The target was a winged helix-turn-helix domain-containing protein from Desulfovibrio. Its site combined strands bearing aromatic side chains with neighbouring helices and loops that carried several basic residues.

Target sequence: MDEGMAREPEERGRREKARKAEHAARPMAGLSASASSPTVRLHLWLERDGDMCFGAGRAQLLFQVERLGSLKKAAESLGMSYRAAWGKIQRSEKALGFKLVESRGSRRQGIVLTPEGRAMAEWFQRWFERVESAAVDAASEVFPFPARRFQDDGGESPLR

Starting minibinder, 63 residues: MVKLYVSKEQAEEIKEDRKHLIKYAIKKGIDNLGEAFNVYKEGDLYYVYVPRKFLDDLYNFLQ

Co-folded model of the target and the binder:
């Protein structure tokens, strides 16, 4: 008799948890399981002393510098002037206290990421992904329907 | 159009690069740019109008 009572409470608790999880994931009548499920959107950035420090746009800019080998081309790919891109990098360097980019030797050889600049862009990408996952989990727990990542809805990650 | 409140520093960045932002929006196929990227001041607050389809791009520009 003890086995039945102990097992029954545990099994009942497991069924209640499963029912809760199923209900929380069940779409509302107007939100049946399809590409129309609500999507979590996020914007993240860091500030220091009230000033812009580093954000998704900066991370994208650094990744484009790495890919294209040119700050001018990287800026153009993201819809900003060369002067704006340079100013943003300099302001972030001041706020962070370390360099993000450096000369390859001469001005004609272009600009490359410093090891710190590459790390910062990769750290920001990792942070964004972790926060996005947490936000999706929280939304799915709080709302009575599943929530999706922006990338799952066909959106493009700001860091890719 | 979306009304977006921005910091004073962000307002200056938008003003300085307004022509480039407009060219980029046109390149992305956005029409009816009327008031887009004009910066306004209301008391101590700054704001800009931005096309809804360009909102994420403006955030990335500012960040």

The binder's first helix began alongside target Leu78 to Ser81 and near target Lys88 and Arg91. Its second helix and C-terminal residue reached target Arg41, His43, Trp45 and Gly55. All structures and binding outcomes were predicted by computation, and none was measured experimentally.

In trial 1, predicted binding held with His20→Gln. Both side chains, projecting from the first helix, lay against target Met80 and Ser81, suggesting that one mid-sized polar residue could stand in for another. The starting design remained the current lead.

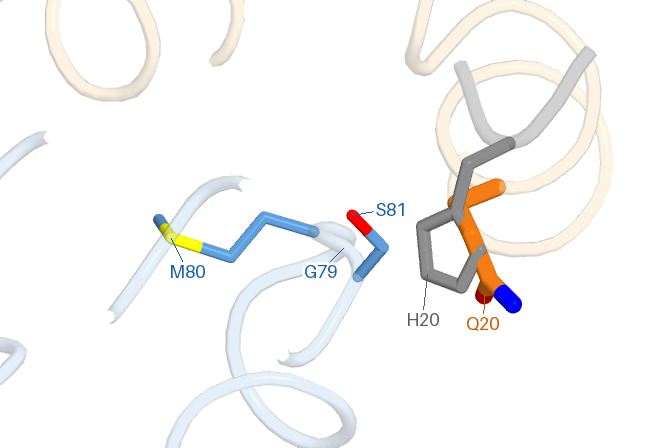
His20→Gln near target Met80 and Ser81, with the old side chain gray, the new one orange and target residues blue. The close-ups each come from a single predicted structure, whose polar contacts are dashed; a bond that most other predictions lack is treated as absent in the text.

Trial 2 checked Asn60→Asp in silico and found little difference, so the edit was dropped. This second-helix position kept its hydrogen bond to target Gln60 and added packing against it, consistent with either an amide or a carboxylate serving as the partner.

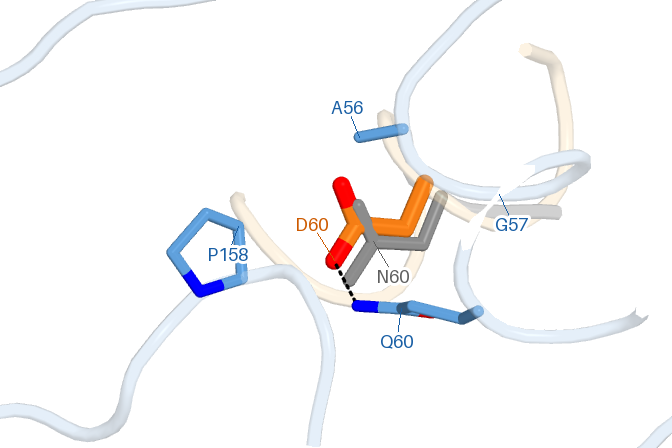
Binder Asn60→Asp beside target Ala56, Gly57 and Gln60.

In trial 3, the binder with Glu13→Asp, Tyr24→Ile and Phe61→Val was predicted to be comparable to the current lead, which stayed. Binder Ile24 only grazed the region where tyrosine had packed, and Val61 kept target Met80 but lost contact with target Lys88. New interactions, including binder Asp13 with target Ala84 and a salt bridge from binder Asp17 to Lys88, may have compensated.

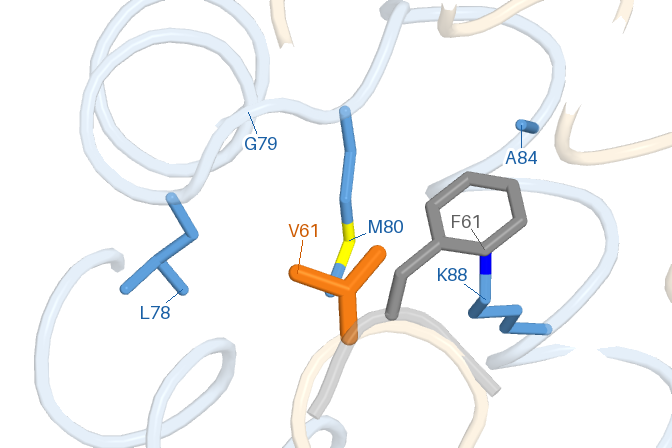
Phe61→Val among target Met80, Ala84 and Lys88.

Trial 4 placed Glu13→Asp alone on the binder, and computed binding was flat. The shorter acid still formed salt bridges from the first helix to target Lys88 and Arg91, so its length seemed unimportant. Glutamate was retained.

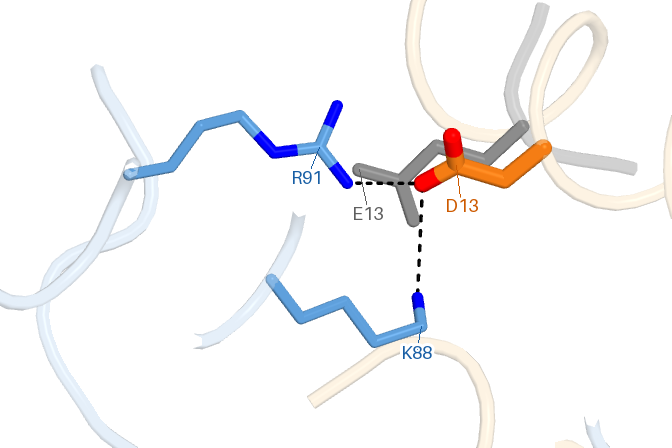
Glu13→Asp facing target Lys88 and Arg91.

In trial 5, His20→Tyr appeared to improve modelled binding and was carried forward. Tyrosine rested on target Met80 and Ser81, as histidine and glutamine had, and its larger ring may have covered that loop more fully. Binder Asp56 also gained packing with target His43, but that had occurred in neutral trials too.

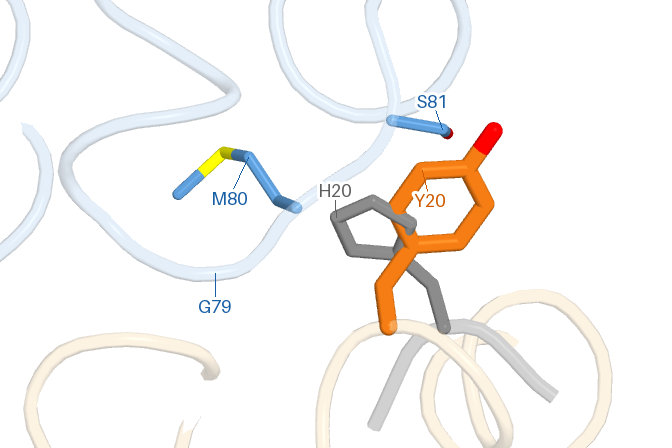
His20→Tyr next to target Gly79, Met80 and Ser81.

Predicted binding worsened with Gln63→Gly in trial 6, and the edit was discarded. The binder's terminal residue still hydrogen-bonded through its backbone to target Gly55 and Arg58, but no longer packed against Trp45 or Gly55. The lost side chain, perhaps with glycine's added flexibility, was the likely cost.

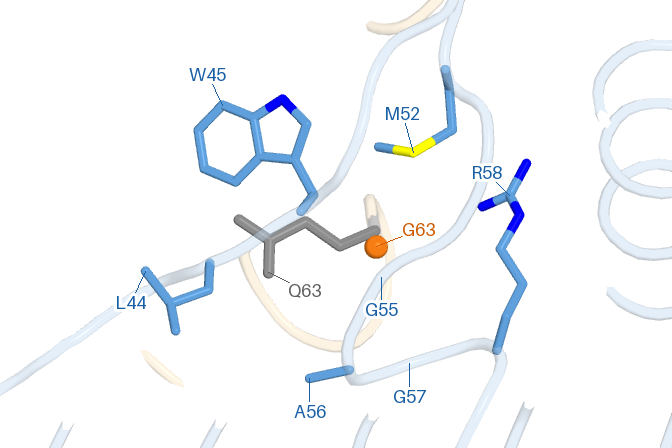
Gln63→Gly with target Trp45, Gly55 and Arg58.

Evaluated computationally in trial 7, Leu62→Phe looked like an upgrade and joined the current lead. At the end of the second helix, both residues made only glancing contact with target Met52, Arg58 and Lys88, which did not explain the gain. Binder Tyr20 newly reached target Glu76 and Gly79, so the effect may have come from a small shift in how the binder sat.

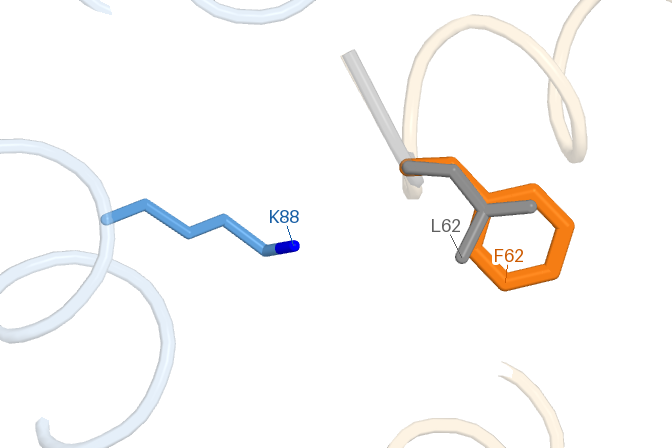
Leu62→Phe near target Lys88.

The binder with Asp17→Arg, Tyr20→Met and Phe62→Met, in trial 8, was predicted to be far weaker than the current lead and was rejected. It could not be placed reliably on the target. The edits removed binder Asp17, which had hydrogen-bonded to the side chain and backbone of target Ser81, along with two favourable rings. Arginine may also have been repelled by the basic site, but the effects could not be separated.

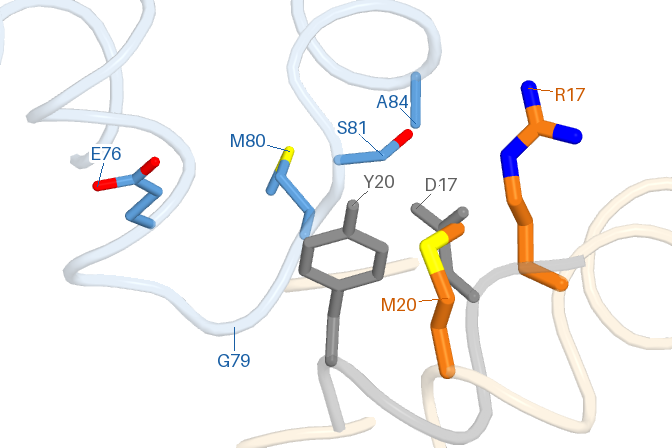
Tyr20→Met and Asp17→Arg with target Glu76, Met80 and Ser81.

Trial 9 put Arg52→Tyr, Tyr59→Ile and Gln63→Phe on the binder; computed binding rose, and all three were kept. Binder position 52 had no persistent target contact before or after, while Ile59 lay against target His43 as tyrosine had. Binder Phe63 gave up hydrogen bonding to target Arg58, kept the backbone bond to Gly55, and packed against Met52 as well as Trp45. A phenyl ring plausibly suited those nonpolar neighbours, though no single edit could be credited.

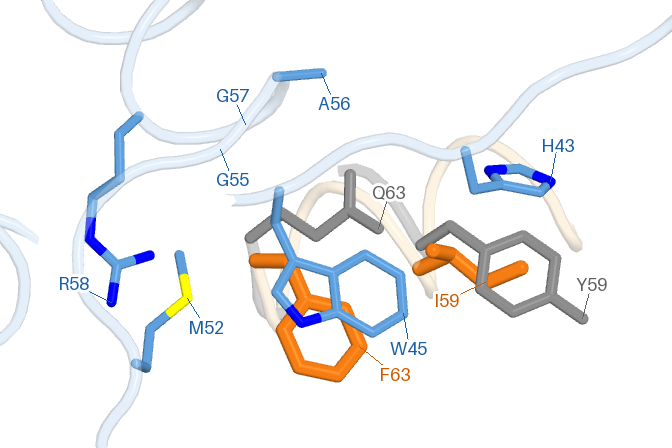
Gln63→Phe and Tyr59→Ile beside target His43, Trp45 and Met52.

In trial 10, Glu13→Leu, Phe61→Met and Phe63→Ala appeared to impair modelled binding severely and were not adopted. Binder Leu13 could not form the salt bridge to target Lys88, and Ala63 still touched target Trp45 but lost Met52. Binder Met61 preserved the contacts of phenylalanine, making the other two edits the likelier causes.

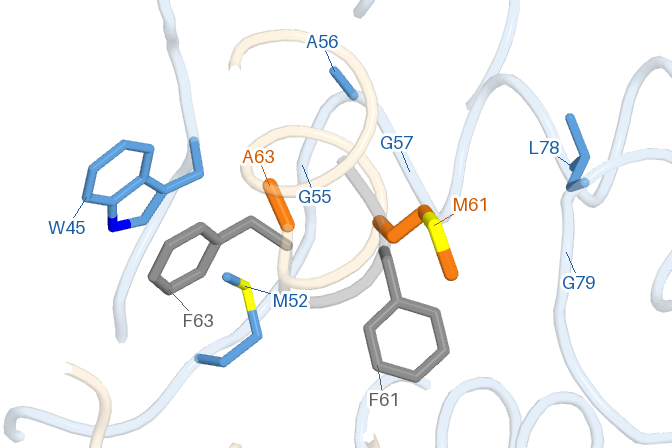
Phe63→Ala and Phe61→Met with target Trp45, Met52 and Gly79.

Predicted binding held with Tyr40→Lys in trial 11. Neither residue, on the binder's second strand, engaged the target steadily, and the current lead was unchanged.

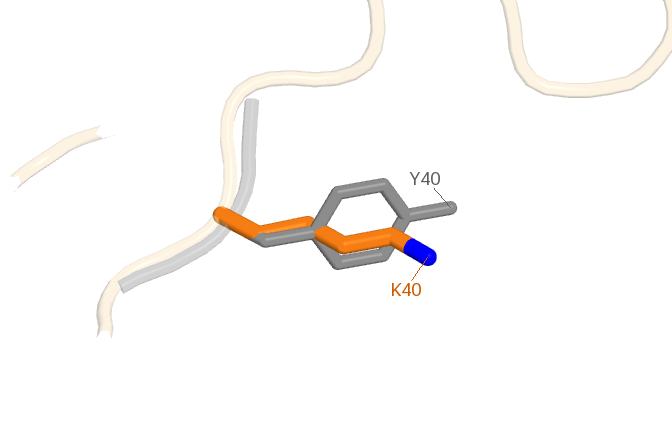
Tyr40→Lys, with no target residue near enough to draw.

Trial 12 checked Asp17→Glu, Asp56→Ser and Phe63→Gln in silico; the set looked neutral and was not kept. Binder Glu17 preserved the hydrogen bonds to target Ser81. Binder Ser56 replaced the salt bridge to target Arg41 with a hydrogen bond and lost His43. Binder Gln63 covered target Trp45 and Met52 and restored backbone bonding to Arg58, which may have offset that loss and suggested that a ring was not essential there.

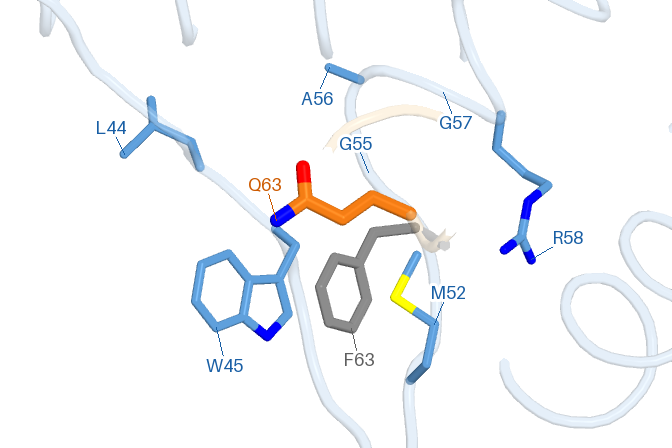
Phe63→Gln near target Trp45, Met52 and Arg58, with the old binder superimposed on the new pose.

In trial 13, the binder with Ile59→Ser was predicted to be much weaker than the current lead, so isoleucine stayed. Serine still touched target His43 and even hydrogen-bonded to it, while binder Phe61 lost contact with target Gly79. Because tyrosine and isoleucine had both served here, bulk against the histidine ring probably mattered more than an added polar bond.

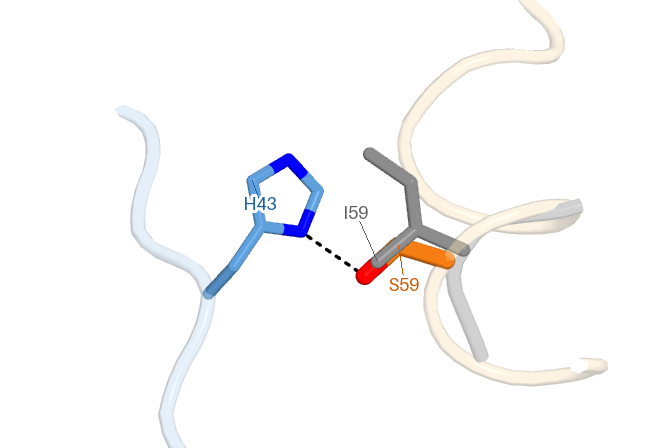
Ile59→Ser beside target His43.

With Glu13→His, Asn60→Arg and Phe63→Leu on the binder in trial 14, computed binding fell sharply, and the edits were dropped. No dependable arrangement of the complex emerged. Removing the acid paired with target Lys88 and adding a long cation where asparagine had met target Gly57 and Gln60 may have suited this basic site poorly, although the leucine could also have contributed.

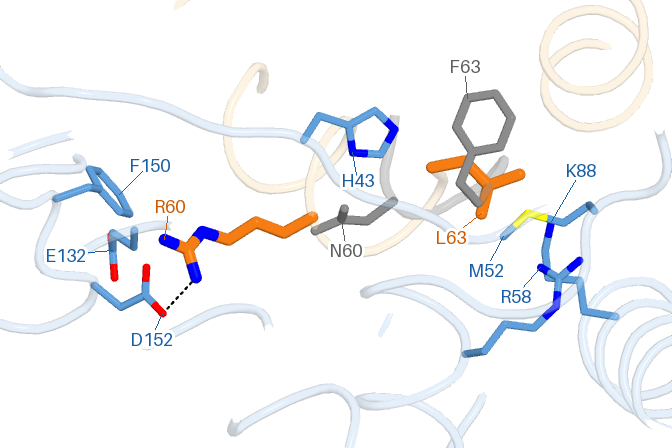
Phe63→Leu and Asn60→Arg with target His43, Met52, Arg58 and Lys88.

In trial 15, Ile22→Leu appeared to have little effect on modelled binding and was not retained. This first-helix position made no lasting target contact with either isomer.

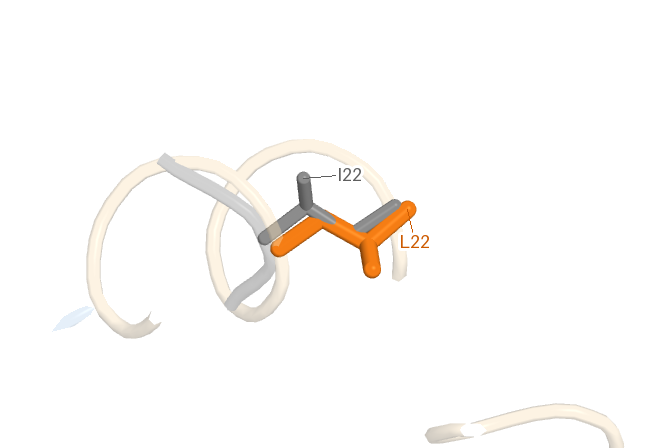
Ile22→Leu, with no target residue within drawing range.

Predicted binding also held with Asn38→Ile in trial 16, leaving the current lead in place. This binder loop position formed no steady contact either way. New contacts elsewhere, from binder Asn60 to target Ala56 and from the binder Phe62 backbone to target Arg58, brought no evident benefit.

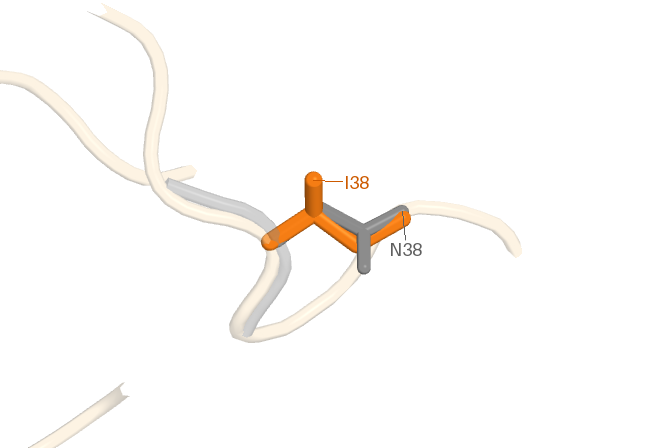
Asn38→Ile, with no target residue close enough to show.

The best design overall came from trial 9 and carried His20→Tyr, Arg52→Tyr, Tyr59→Ile, Leu62→Phe and Gln63→Phe. It was predicted to bind far better than the start, with a confidently modelled interface.

Final sequence: MVKLYVSKEQAEEIKEDRKYLIKYAIKKGIDNLGEAFNVYKEGDLYYVYVPYKFLDDLINFFF

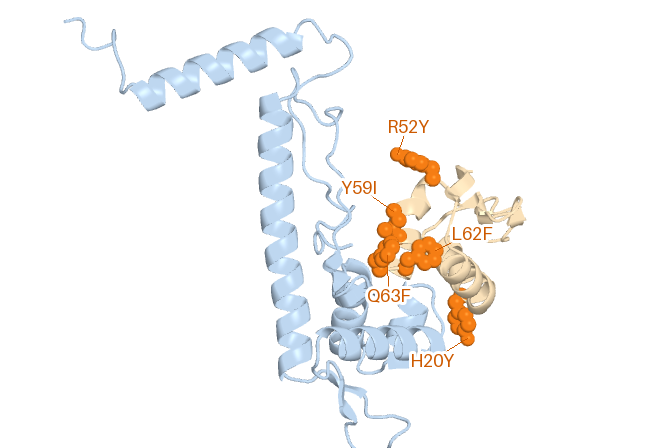
The final complex, with the target pale blue, the binder pale orange and side chains that differ from the start as orange spheres.

Overall, the predictions favoured a binder that combined acidic residues with substantial packing side chains. On the first helix, this meant an acid of either length at position 13 for target Lys88, another at 17 for target Ser81, and tyrosine at 20 over target Gly79 to Ser81, with binder Tyr24 alongside. On the second helix, they favoured a bulky residue such as isoleucine at 59 against target His43, and phenylalanine at 62 despite its slight direct contact. Binder Asp56, Asn60 and Phe61 engaged target Arg41, Gln60 and Met80, respectively, but tolerated some substitution. Binder position 63 was best served by phenylalanine or glutamine, large enough to cover target Trp45 while the backbone bonded to target Gly55. The predictions argued against serine at 59 and glycine at 63 and, less certainly because those edits came in groups, against removing the acids at 13 and 17 or adding arginine at the interface.